Scientist: The target is a bacterial nucleoside deaminase: MKRSTEFNNFFMEEALKQAQLALDENEIPVGAIIVNRITNKVIAKAHNIVEKTKNPILHAEIVAINQSCQILSSKNLSDCDMYVTLEPCVIVKAVKLCYSKECTNGVIQFL
The starting binder is a 113-residue nanobody: QVQLQESGGGLVQAGGSLRLSCAASGNTDDLYIMGWYRQAPGKEREFVAAIDDDGRTPYADSVKGRFTISRDNAKNTVYLQMNSLKPEDTAVYYCASLDYDYWGQGTQVTVSS

Modelled complex:
Amino acid sequence: MKRSTEFNNFFMEEALKQAQLALDENEIPVGAIIVNRITNKVIAKAHNIVEKTKNPILHAEIVAINQSCQILSSKNLSDCDMYVTLEPCVIVKAVKLCYSKECTNGVIQFL
Amino acid sequence: QVQLQESGGGLVQAGGSLRLSCAASGNTDDLYIMGWYRQAPGKEREFVAAIDDDGRTPYADSVKGRFTISRDNAKNTVYLQMNSLKPEDTAVYYCASLDYDYWGQGTQVTVSS
Repeated sequence: MKRSTEFNNFFMEEALKQAQLALDENEIPVGAIIVNRITNKVIAKAHNIVEKTKNPILHAEIVAINQSCQILSSKNLSDCDMYVTLEPCVIVKAVKLCYSKECTNGVIQFL
Repeated sequence: QVQLQESGGGLVQAGGSLRLSCAASGNTDDLYIMGWYRQAPGKEREFVAAIDDDGRTPYADSVKGRFTISRDNAKNTVYLQMNSLKPEDTAVYYCASLDYDYWGQGTQVTVSS
């Protein structure tokens, strides 16, 4: 089931707010949020913390996925969508091989 | 640490209007996205509307054009103006944070034909 453009724009703007937090912390300004597709509840919000943590894999997408799995106590994100301000990097694509997904304009629908 | 208190529910004739209020108290500094949900008897709770701190307001298709969400950040209060009410709008309406797992106790709206 695909979300309307209005909801995709709404949640992409929330991801942009996270990107601004990264910029304010001298990180590359990438933000991500993960939402429940049915309820529209925000499960996780995250931004790049690579420089802060000195950990090269802690991109916004990875941080958001980790937080979501912890909050849901599950590796299954099939009811969720992720909104990211930039196209996923190769590392994030490799992690997403564990999920069925559809990606359009920075929106990643976990299946 | 956050309490959400709804008010403004009641009984109304079809075609009528009601305005719901949701007052937030406690540690409200990071309640950026607020919204309304509803649950009719025997049905699952469904999304109605949300509002973020920039005033953007997505709505469920079933209420577009009839309901308006707004907020007054000085009062930590979110409103739902419900116009052109239909019997299908009968439900318990819940105020909620979309960022956190905070819910109000619900307020009953009953629309009679």
How does it sit?

Colleague: Every structure and change in binding here is a prediction, not a measurement. With each chain numbered sequentially, the binder's CDR1 and CDR2 loops face a target helix bearing F7, F10 and the charged E6, E13, E14 and K17. CDR3 runs along the target's T39 to V42 loop and reaches strand residue K45. The binder's framework residues Y37, F47 and W103 also meet that loop.

Scientist: Is the I33V and D53F mutant a gain, a loss or neutral for binding?

Colleague: A predicted loss, with no reliable pose. In CDR1, I33 rests against target F10 and E14, while CDR2's D53 forms a salt bridge with target K17. Reduced packing or the missing charge could be responsible.

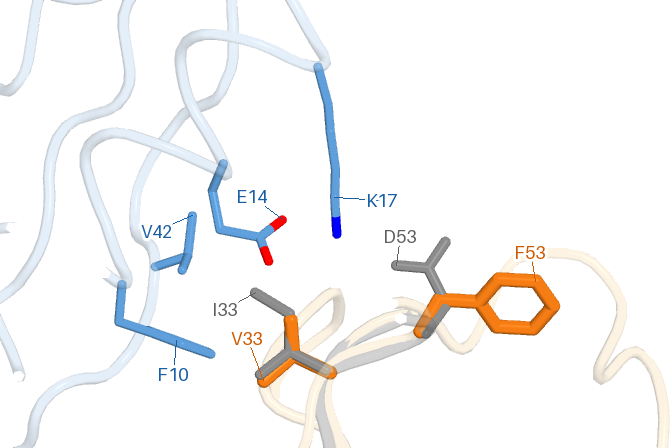
I33V and D53F overlaid on the parent pose, with old side chains gray, new ones orange, and target F10, E14, K17 and V42 blue. Each close-up shows one of several predicted models, with close polar atoms joined by dashes; the discussion ignores those that don't recur across predictions.

Scientist: Does Y100R weaken or strengthen binding?

Colleague: It greatly strengthens predicted binding, and this becomes the parent sequence. Either CDR3 residue hydrogen-bonds to target K41 through the backbone, so that contact doesn't explain it. The benefit may be indirect, as binder Y37 now touches target K41 and binder D99 meets target V42.

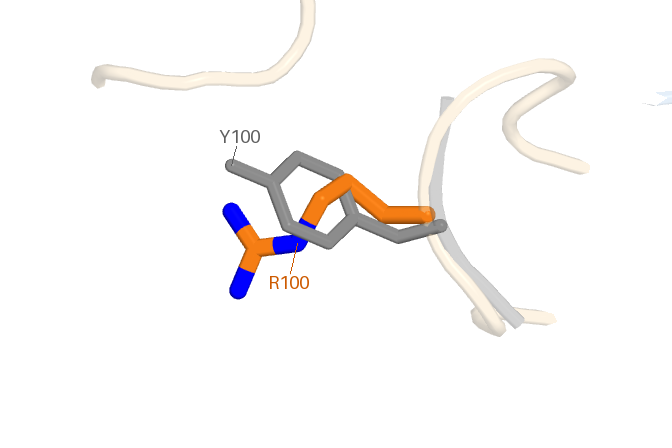
The Y100R swap.

Scientist: What is the expected outcome of P58G with S97T?

Colleague: Likely much impaired, with no dependable placement. CDR2's P58 lies against target F7 and F10, packing that glycine would give up. CDR3's S97 has a backbone hydrogen bond to target K41. This pair alone can't separate the effects.

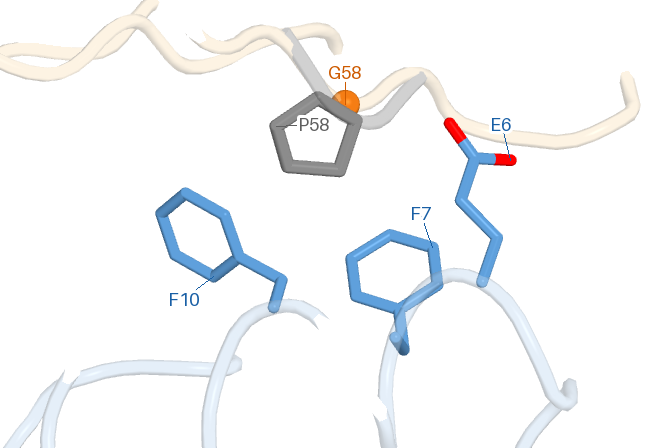
P58G overlaid on the parent pose beside target E6, F7 and F10.

Scientist: Is binding worse or better with S97K?

Colleague: Far worse, as modelled, and the pose is uncertain. Lysine could in principle keep serine's backbone bond to target K41, so perhaps its long, charged side chain fits poorly at the base of CDR3.

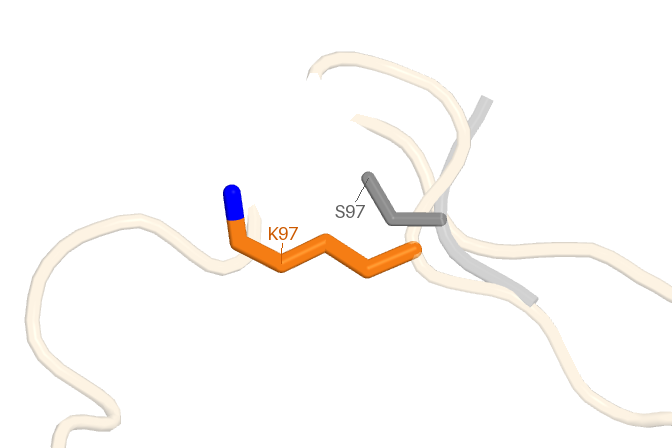
S97K overlaid on the parent pose.

Scientist: Suppose I claim T57Y binds better than the parent sequence. Do you agree?

Colleague: I disagree; it's predicted to bind far worse, with no convincing pose. CDR2's T57 has no consistent target contact, so the contacts leave this unexplained.

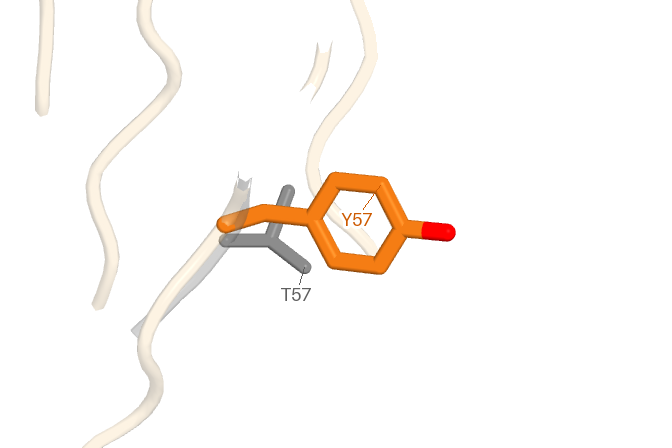
The T57Y swap.

Scientist: How would you label D54M with S97T: gain, loss or neutral?

Colleague: A large computed loss, without a trustworthy pose. CDR2's D54 pairs with target K17, and greasy methionine may suit that charged neighborhood poorly. But S97, with its backbone bond to target K41, changes too.

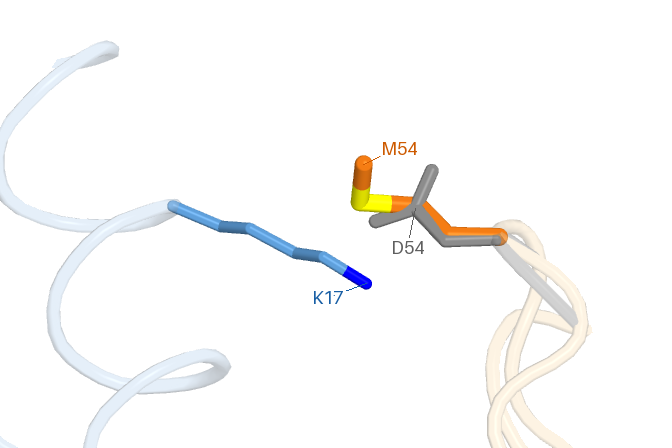
D54M overlaid on the parent pose near target K17.

Scientist: Does L98G strengthen or weaken binding?

Colleague: It sharply weakens predicted binding and leaves the placement unclear. CDR3's L98 makes a backbone-to-backbone hydrogen bond with target V42. Glycine has the atoms for that, but its flexibility may let the loop slip out of shape.

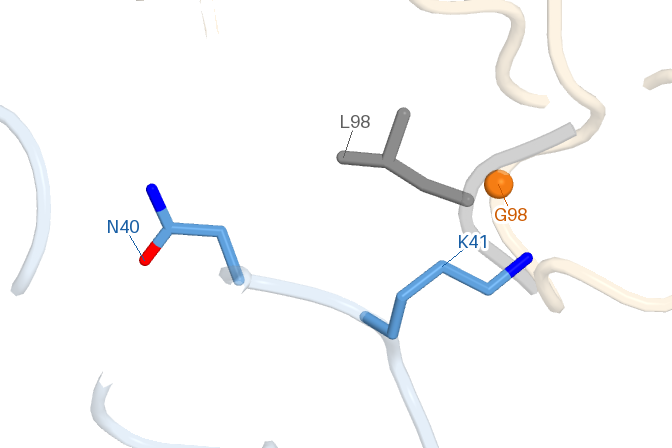
L98G overlaid on the parent pose beside target N40 and K41.

Scientist: What should I expect from D53S with D99N?

Colleague: Binding is likely much impaired, and no clear pose emerges. Binder D53 pairs with target K17, though near the like-charged E14, while CDR3's D99 touches target V42 and pairs with K45. Losing either salt bridge could matter.

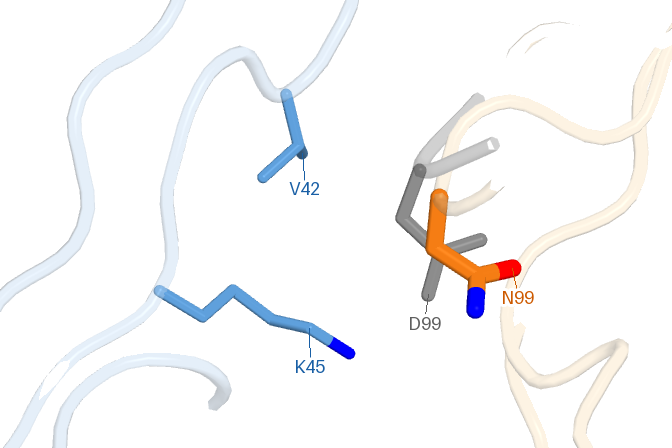
D99N overlaid on the parent pose beside target V42 and K45.

Scientist: Is binding worse or better with Y32D and D52N?

Colleague: Better, by prediction, and both join the parent sequence. In CDR1, Y32 only grazes target K45, whereas D32 forms salt bridges with K17 and K45, despite the target's nearby E14. In CDR2, N52 stays against target F10 and replaces repulsion from E14 with a hydrogen bond. Either swap could carry the gain. Meanwhile, binder P58 picks up target E6, binder D53 leaves target E14 and K17, and binder Y37 leaves target K41.

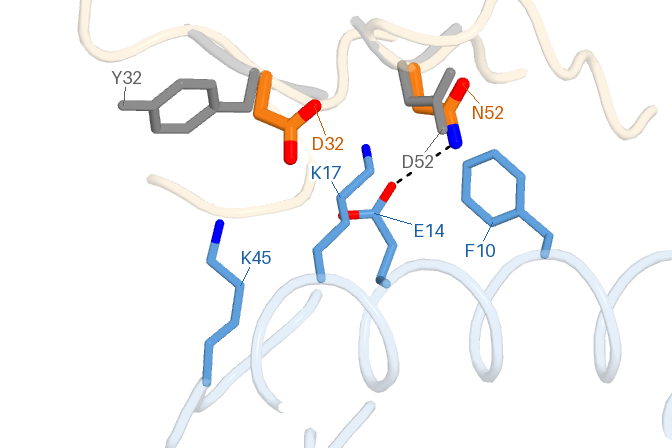
D52N and Y32D with target F10, E14, K17 and K45.

Scientist: R56K with S97G makes a better binder: agree or disagree?

Colleague: Disagree; modelled binding is far worse. In CDR2, K56 keeps arginine's contact with target F10 and salt bridge to E13, but no longer packs against E13. G97 keeps the backbone bond to target K41. Less packing or a looser CDR3 might explain it.

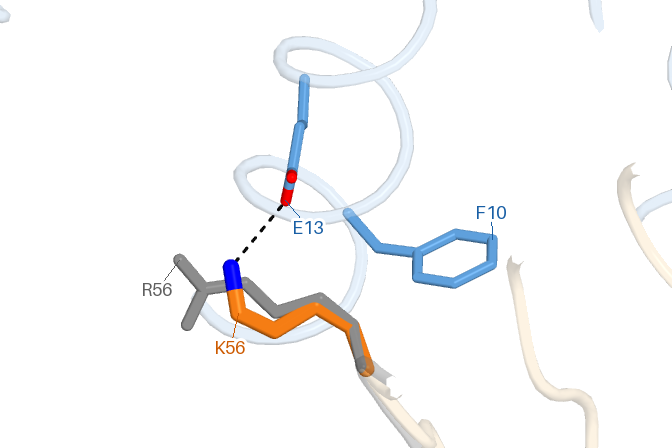
R56K with target F10 and E13.

Scientist: Is T57Y with R100Y a gain, a loss or neutral?

Colleague: A large predicted loss. Binder position 57 goes from brushing target E6 to brushing E6 and F10, position 100 keeps its backbone bond, and binder P58 loses target E6. Those shifts explain little, though each tyrosine is also disfavored separately in earlier comparisons.

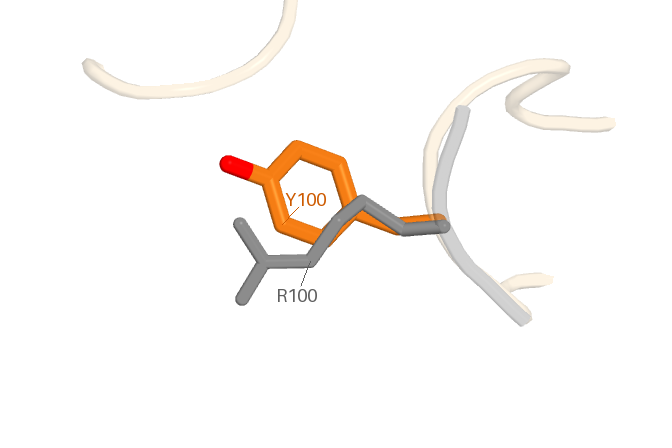
The R100Y swap.

Scientist: Does S97T alone weaken or strengthen binding?

Colleague: Neither; predicted binding is about steady, and the parent sequence keeps serine. Threonine preserves the backbone bond to target K41. That points toward P58G and D54M in the earlier pairs, although their parent sequence differs.

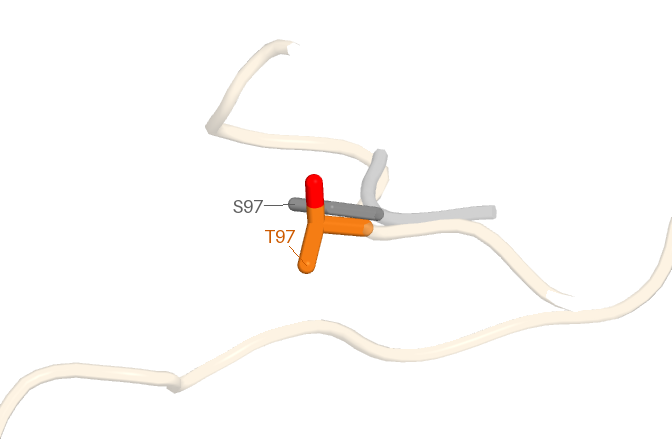
The S97T swap.

Scientist: What is the expected result of L98E with R100K?

Colleague: Likely much impaired, with no reliable pose. Binder L98 now leans on target N40 besides bonding to V42, and glutamate may fit that spot badly. K100 keeps the positive charge but may not replace arginine's shape. Neither swap is isolated.

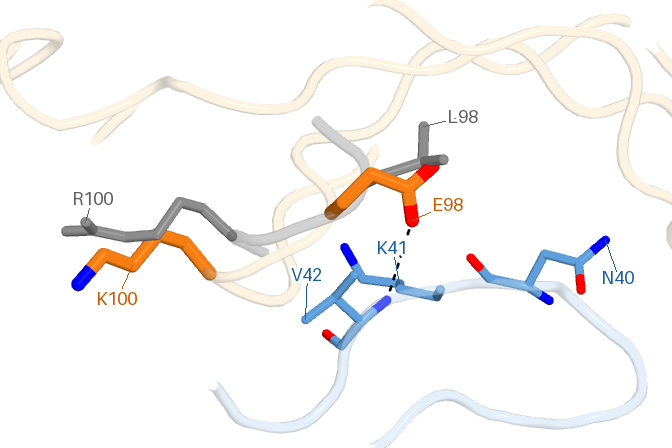
L98E and R100K with target N40, K41 and V42.

Scientist: Is binding better or worse with Y59V and L98V?

Colleague: Worse, as computed. CDR2's position 59 only skims target E6 and F7 either way. V98 keeps the backbone bond to target V42 but loses N40, suggesting valine is too short, though Y59V may contribute.

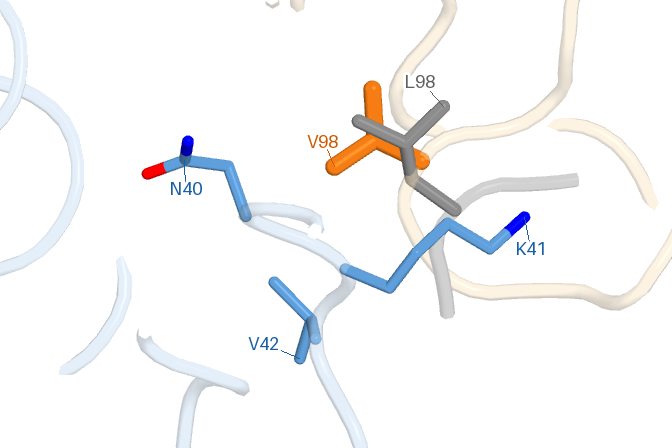
L98V with target N40, K41 and V42.

Scientist: Say I claim D32Y with L98F improves on the parent sequence.

Colleague: I'd disagree; expected binding is far worse and the pose unresolved. Tyrosine cannot make D32's salt bridges to target K17 and K45, and phenylalanine adds bulk where leucine meets target N40. Both could hurt.

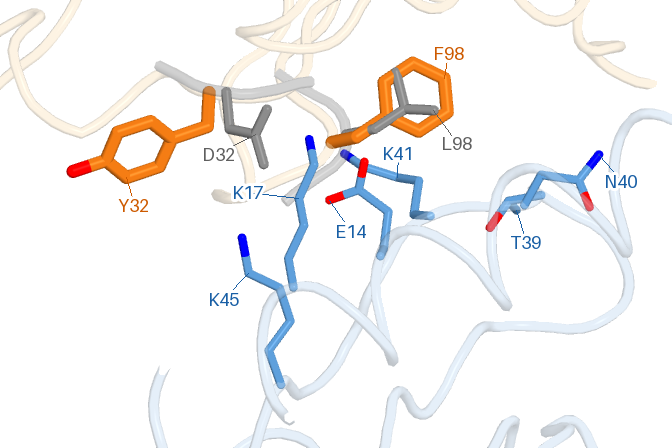
L98F and D32Y with target E14, K17, T39, N40, K41 and K45.

Scientist: Gain, loss or neutral for D54S with P58L?

Colleague: A predicted gain, and both enter the parent sequence. Binder D54 pairs with target K17 but sits near the acidic E13 and E14; serine sheds that repulsion and hydrogen-bonds to E13. Binder D53 regains target K17, and binder N52 also bonds to target E13. L58 keeps proline's contacts with target E6, F7 and F10 and reaches F11, plausibly filling the aromatic patch better. The credit can't be divided.

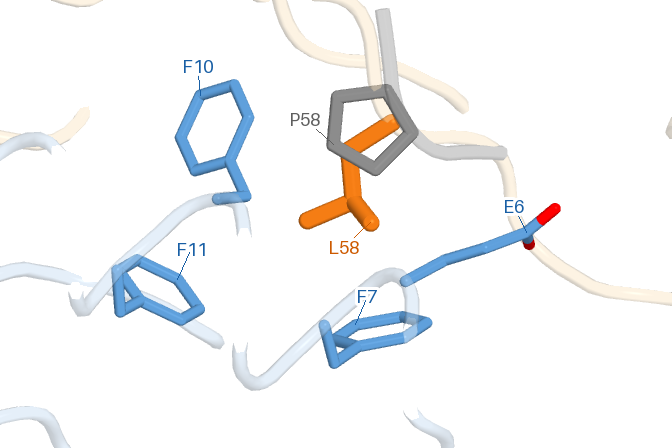
P58L with target E6, F7, F10 and F11.

Scientist: Do S97N and L98N together weaken or strengthen binding?

Colleague: They greatly weaken modelled binding. N97 loses the bond to target K41, and N98 still engages target V42 but leaves N40. Binder Y37 loses its hydrogen bond to target T39, while binder F47 and D99 lose target F7 and V42 respectively, suggesting the disturbance spreads beyond CDR3.

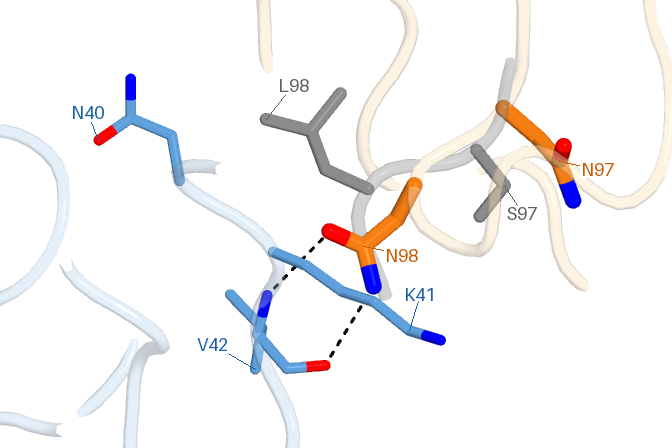
L98N and S97N with target N40, K41 and V42.

Scientist: What outcome is expected for L58F with L98F?

Colleague: Likely much impaired. F58 loses leucine's contact with target F11, and binder F47 comes off target F7, perhaps because the new ring crowds the patch. F98 retains leucine's contacts with target N40 and V42, but may still share the blame.

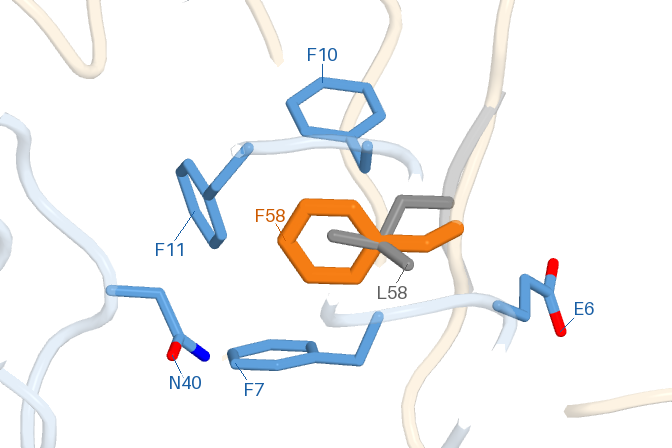
L58F with target E6, F7, F10, F11 and N40.

Scientist: Which design is best overall?

Colleague: The one carrying Y32D, D52N, D54S, P58L and Y100R. It is predicted to bind far better than the start, with a confidently modelled interface: QVQLQESGGGLVQAGGSLRLSCAASGNTDDLDIMGWYRQAPGKEREFVAAINDSGRTLYADSVKGRFTISRDNAKNTVYLQMNSLKPEDTAVYYCASLDRDYWGQGTQVTVSS

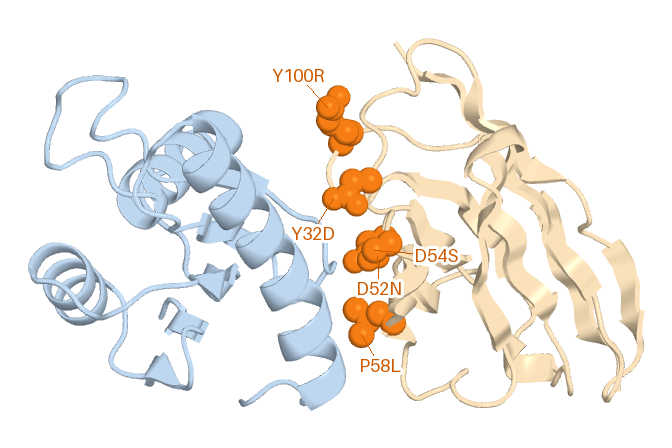
The final complex, with the target pale blue, the binder pale orange and side chains that differ from the start as orange spheres.

Scientist: What does this target want from a binder?

Colleague: The predictions favor hydrophobic cover for the target's F7, F10 and F11, supplied by binder I33, F47 and L58. They favor acids at binder positions 32, 53 and 99 facing target K17 and K45, but neutral hydrogen bonders at 52 and 54 beside target E13 and E14. Binder R56 and K64 offer positive charge to target E13 and E6.

Along the target's T39 to V42 loop, they favor CDR3 backbone hydrogen bonds, with serine or threonine at 97, leucine at 98 and arginine at 100, flanked by the binder's Y37 and W103. They disfavor lysine at 97, glycine at 98 and tyrosine at 57 or 100. Less certainly, because the evidence comes from paired swaps, they disfavor glycine or phenylalanine at 58, greasy residues at 53 and 54, and the other replacements tried for L98.